Side-chain swaps in a nanobody against a Treponema RelE/StbE toxin

A glutamate stood out on one helical face of the target, a RelE/StbE family addiction module toxin from Treponema. Its negative charge lay between lysines and a nonpolar patch of leucine, valine and alanine. All structures and binding effects described here were computed, not measured.

Target sequence: MAYKVRIADTAKANLDEIIRYIAEKLSNSKAAVSLLADFEKCKNNLKDLPYMYPLCNDTRLQKKGYRRFLFYKNYVALYSINDKGKIVNILHIFYAECDYAKSV

Starting nanobody sequence: DVQLVESGGGLVQPGGSLRLSCAASGFTDDILLMGWFRQAPGKEREFIGAIYLGLSYVFYAVSVKGRFTISRDNSKNTLYLQMNSLRPEDTAVYYCAAYRRVSGEPEDYQYWGQGTLVTVSS

Residues were numbered sequentially along each chain, without an antibody scheme. Each variant was made by swapping residues in the baseline, the best nanobody up to that point, and was compared with it.

The first swap, L55->I, altered a CDR2 leucine that rested against target K12. The variant was predicted to bind far worse. No reliable complex emerged, so contacts could not explain the loss.

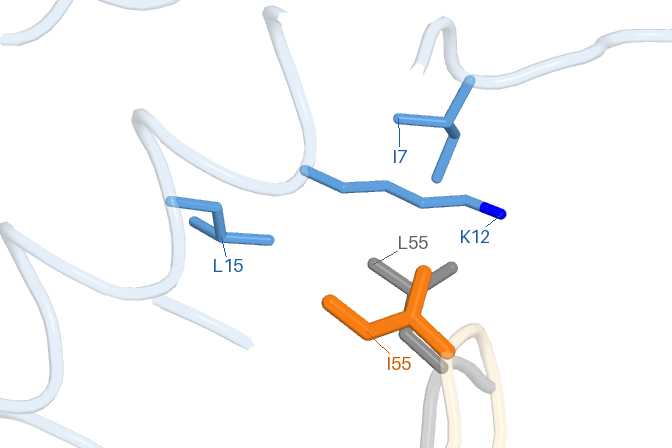
L55->I near target I7, K12 and L15, with the old side chain gray, the new one orange and target residues blue. Throughout, dashed lines are the polar contacts of just the one model drawn; the text counts only contacts that most of the models share.

In L33->H/L55->F/Y57->F/Y109->F, the old leucines touched target V33 and K12 respectively, and Y109 grazed V33. Binder Y57 lay against target L15 and D16 and hydrogen-bonded to the K12 backbone. This variant scored far below the baseline. Its placement was uncertain, and although phenylalanine could not have made that hydrogen bond, no single swap could be blamed.

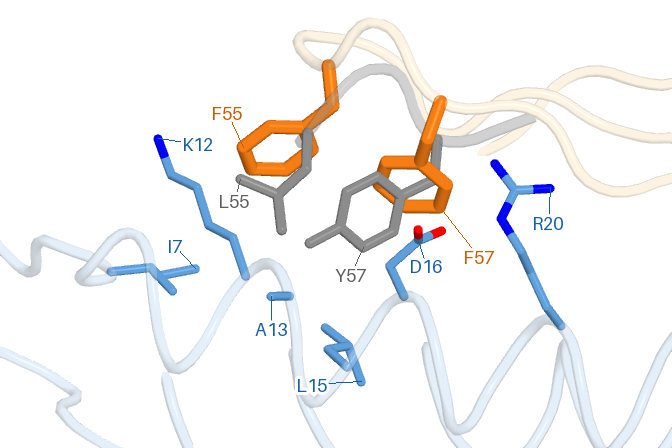
Y57->F/L55->F, laid onto the earlier pose, near target K12, L15, D16 and R20.

G104->L replaced a CDR3 glycine that had no lasting target contact. Predicted binding was far better, and the variant became the baseline. The leucine met target V33, probably burying nonpolar surface that glycine could not reach. The nanobody also shifted: its L55 gained target L15 and D16 and its Y57 gained I19, while its L32, L33 and F47 left target A37, V33 and S29 respectively.

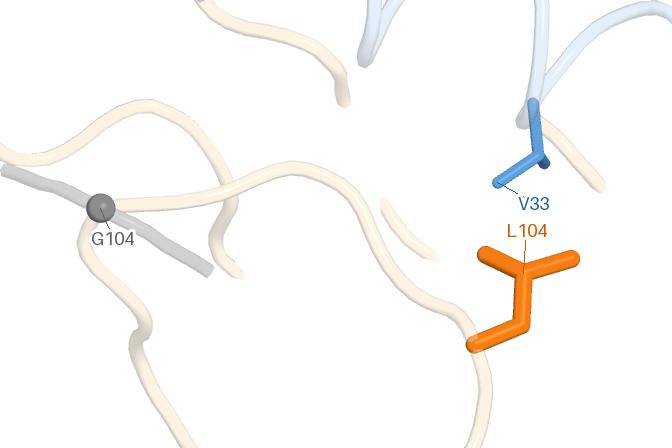
G104->L beside target V33, with the old binder laid onto the new pose.

Before L32->R/G54->Y/V102->L/L104->Y, binder L32 touched target E40 and binder G54 grazed K12. In CDR3, V102 covered target V33, L36 and A37, and L104 shared V33. The combination was predicted to bind far worse. R32 formed a salt bridge with E40 but approached the target's positive K43 and K47. Y54 reached target I7 and K43, Y104 kept V33, and L102 lost it. Charge repulsion or poorer packing may have contributed.

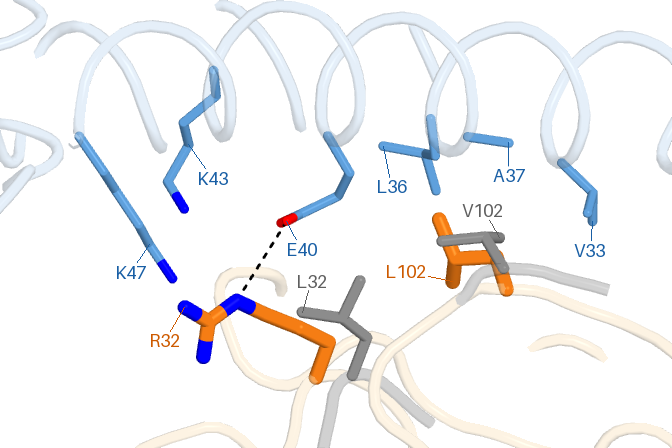
V102->L/L32->R near target V33, L36, A37, E40, K43 and K47.

V102->W changed only the valine on target V33, L36 and A37. It scored far below the baseline. Tryptophan kept V33 and L36 but lost A37, suggesting that the ring fitted poorly against this helix. New hydrogen bonds from binder S56 and Y57 to target D16 did not compensate.

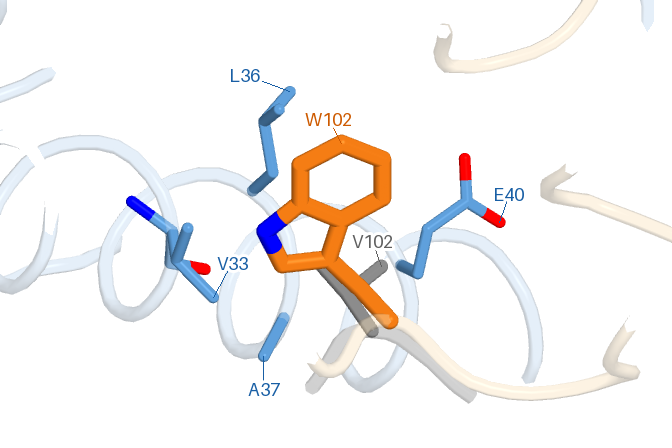
V102->W near target V33, L36, A37 and E40.

L55->K put a charge where leucine touched target K12, L15 and D16. The variant was predicted to bind far worse and had no dependable pose. Despite the nearby aspartate, lysine may have been unwelcome beside positive K12 and nonpolar L15.

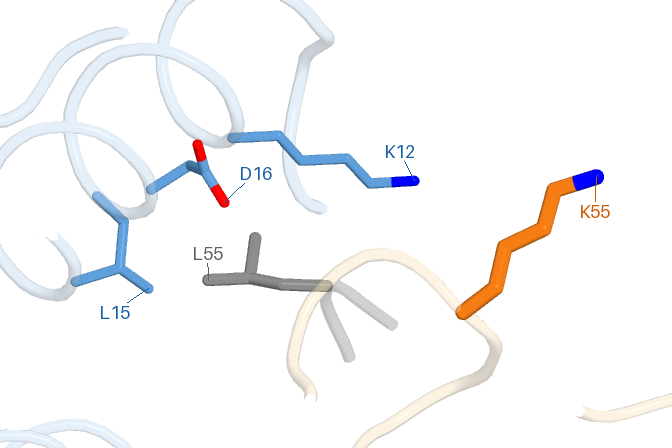
L55->K, laid onto the earlier pose, near target K12, L15 and D16.

F59->W enlarged a CDR2 ring lying against target I19, A32, V33 and L36. This swap scored below the baseline. Tryptophan kept the same partners, and binder S56 and Y57 gained hydrogen bonds to target D16, so the contacts left the decline unexplained.

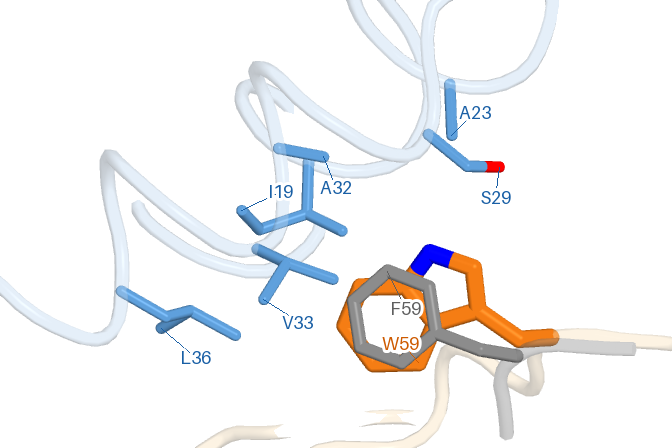
F59->W among target I19, A23, S29, A32, V33 and L36.

Y99->S shortened a CDR3 tyrosine that had initially touched target V33 and A37 but no longer held any steady contact. The variant was predicted to bind better and was carried forward. Serine made no steady contact either, so the benefit was presumably indirect, perhaps through loop shape.

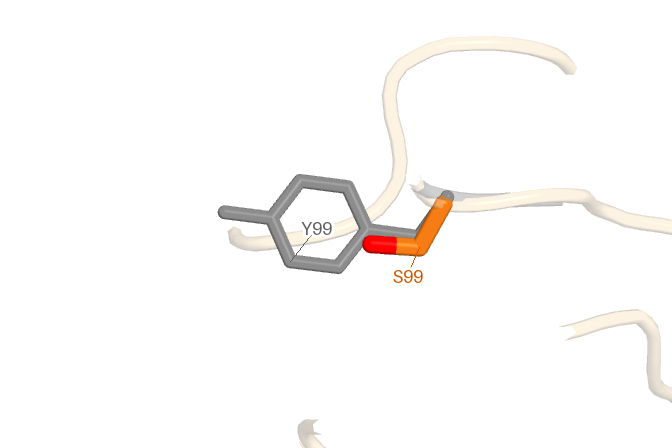
Y99->S, with no target residue close enough to be drawn.

L55->I was then tried on this baseline, where the leucine touched target K12, L15 and D16. Predicted binding was about unchanged, and the swap was not kept. Isoleucine traded K12 for target I19. The contrast with the first variant suggested that the cost of a swap depended on the rest of the binder.

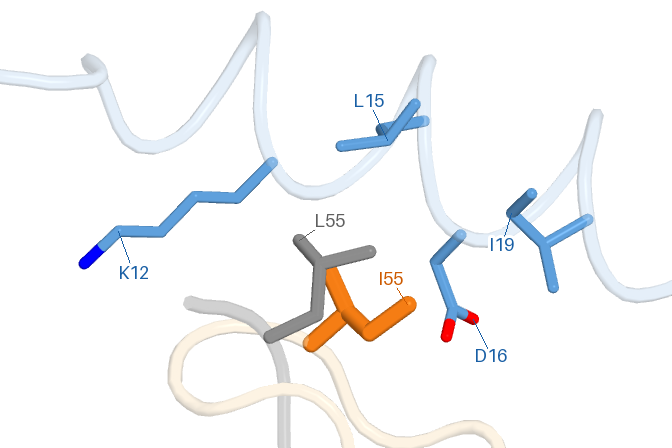
L55->I near target K12, L15, D16 and I19.

L32->K replaced the CDR1 leucine beside target E40. It scored about level with the baseline, which stayed in place. Lysine added a salt bridge to E40 but sat near target K43, so attraction and repulsion may have cancelled.

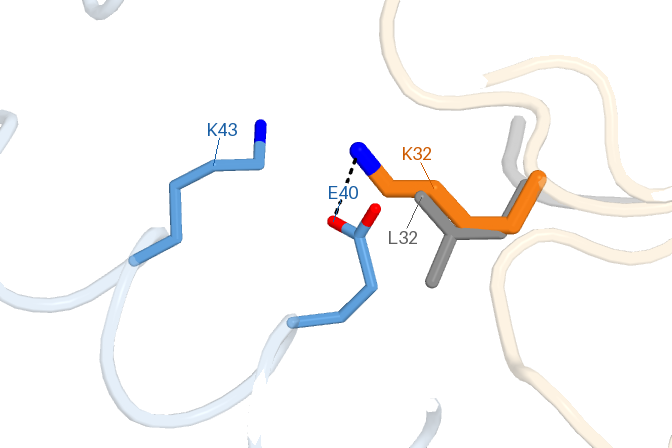
L32->K beside target E40 and K43.

L32->Y/R101->S/V102->G/P106->N changed the leucine on target E40, the valine on target V33, L36 and A37, and two CDR3 residues without steady contacts. The result was predicted to bind far worse. In a shifted pose, Y32 touched target A37 and E40 and S101 grazed target N44, but G102 held nothing. Losing the valine's packing was a plausible cause, though it was not tested alone.

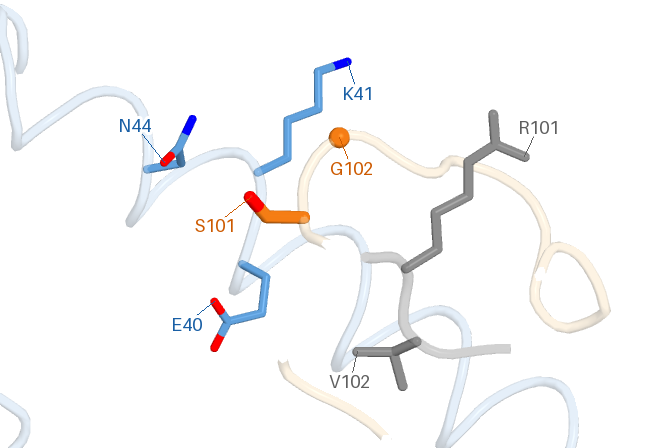
V102->G/R101->S near target E40, K41 and N44, with the old binder laid onto the new pose.

L32->Y/S56->D/V102->Y/Y109->F replaced the same leucine and valine, along with two residues lacking steady contacts. It scored far below the baseline. Y32 did not hold target E40, and Y102 exchanged target V33 for E40. Binder F59 gained target I19, A23 and S29, apparently too little to offset the other changes.

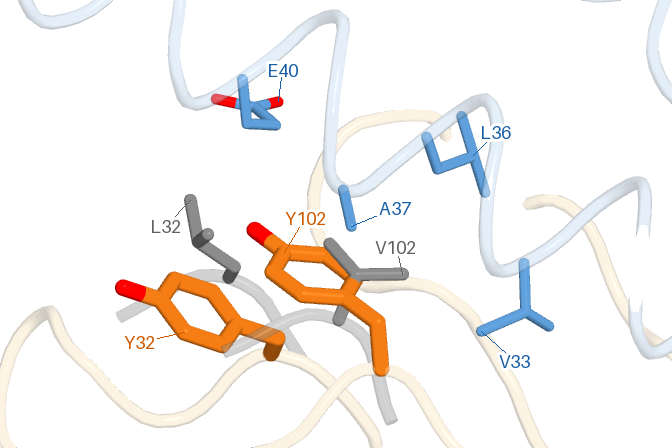
V102->Y/L32->Y near target V33, L36, A37 and E40.

In G54->R/V102->R/E105->S/E107->S, the glycine had grazed target K12, the valine had covered its nonpolar patch, and neither glutamate had a steady partner. Predicted binding was worse. The pose moved, with R54 forming a salt bridge to target E40 and R102 touching target V33, S34 and A37. Binder L32 lost E40, and binder L55 left K12 and L15 while gaining L36. The new contacts may not have repaid the lost packing.

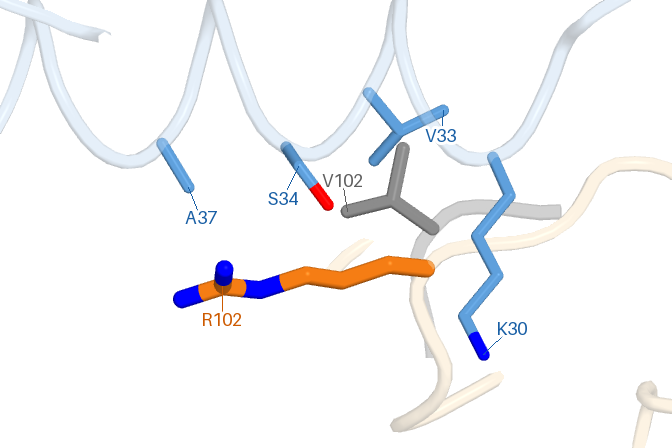
V102->R near target K30, V33, S34 and A37, with the old binder laid onto the new pose.

Of the residues changed in L33->M/L55->I/V58->T/E107->S, only L55 steadily touched the target, at K12, L15 and D16. This variant scored above the baseline and replaced it. Isoleucine kept those partners and the other new residues gained none, so the contacts neither explained the improvement nor singled out a swap.

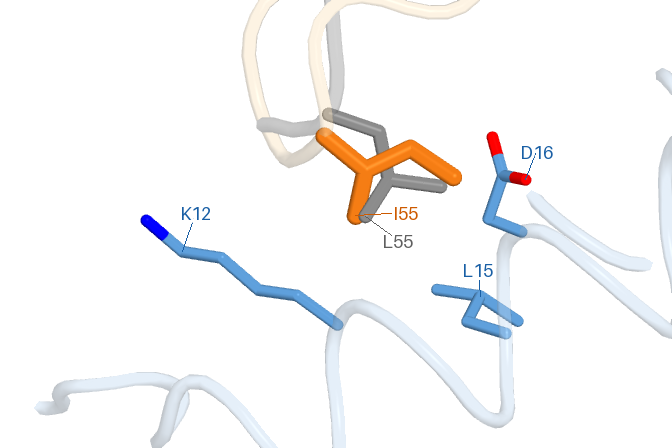
L55->I near target K12, L15 and D16.

Y52->V removed a CDR2 tyrosine that lay against target L36 and E40 and hydrogen-bonded to the glutamate. The variant was predicted to bind far worse. Valine reached only L36, and binder I55 lost target D16. The tyrosine probably suited this boundary because it offered both a ring for packing and a hydroxyl for the carboxylate.

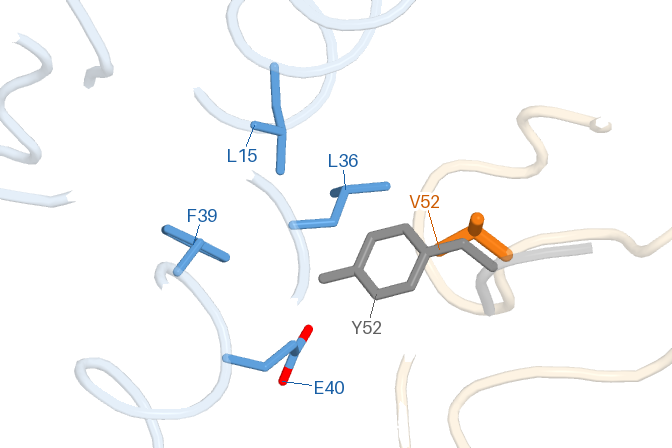
Y52->V near target L15, L36, F39 and E40.

V102->Y replaced a valine that now touched target V33, L36, A37 and E40. It scored far below the baseline. Tyrosine gained a hydrogen bond to E40 but lost V33, and binder L32 came away from E40. The added bond seemed a poor trade for the valine's close fit.

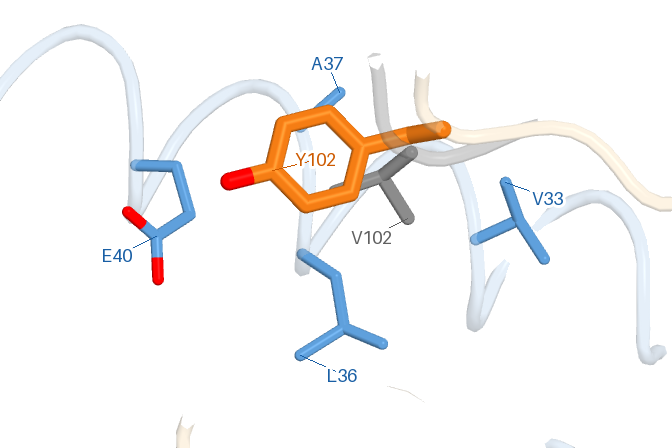
V102->Y near target V33, L36, A37 and E40.

V102->W revisited that valine, with the same target partners. Predicted binding was again far worse. Tryptophan kept V33, L36 and A37 but lost E40. Since it had lost a different contact earlier, excess bulk was a likelier explanation than any one missing partner.

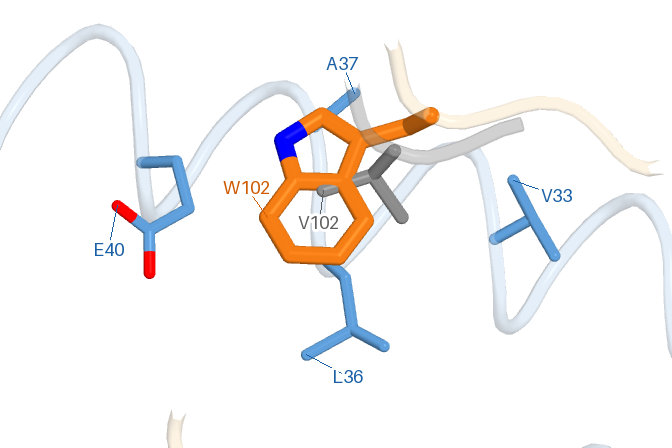
V102->W beside target V33, L36, A37 and E40.

The best design overall carried L33->M/L55->I/V58->T/Y99->S/G104->L/E107->S. It was predicted to bind far better than the starting nanobody, with a confidently modelled interface.

Final nanobody sequence: DVQLVESGGGLVQPGGSLRLSCAASGFTDDILMMGWFRQAPGKEREFIGAIYLGISYTFYAVSVKGRFTISRDNSKNTLYLQMNSLRPEDTAVYYCAASRRVSLEPSDYQYWGQGTLVTVSS

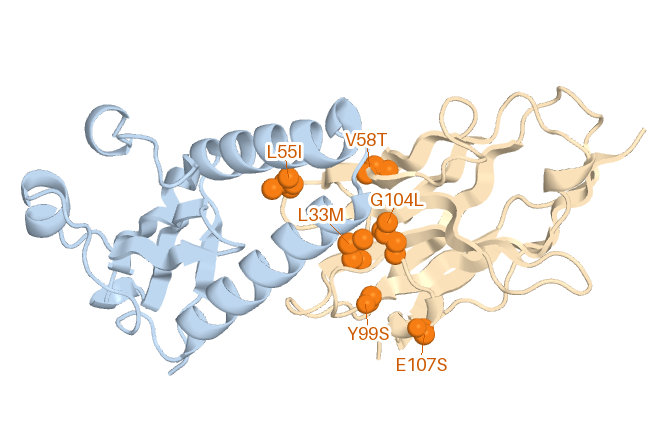
The final complex, with the target pale blue, the binder pale orange and side chains that differ from the start as orange spheres.

The predictions favored close nonpolar coverage of the target helix bearing V33, L36 and A37. The binder supplied it with leucine at 104, a compact valine at 102 and phenylalanine at 59. Target E40 was served by the ring and hydrogen bond of binder Y52, with L32 alongside. At binder position 55, leucine or isoleucine suited target K12, L15 and D16 in the later baselines. In the final model, binder Y57 also covered target I19, R20 and A23 and hydrogen-bonded to E24, while binder D29 formed a salt bridge with target K47.

The predictions disfavored large rings at binder position 102, tryptophan at 59, lysine at 55 and a short valine at 52. Every variant that replaced V102 scored below its baseline, and none that added a salt bridge or hydrogen bond to target E40 scored above.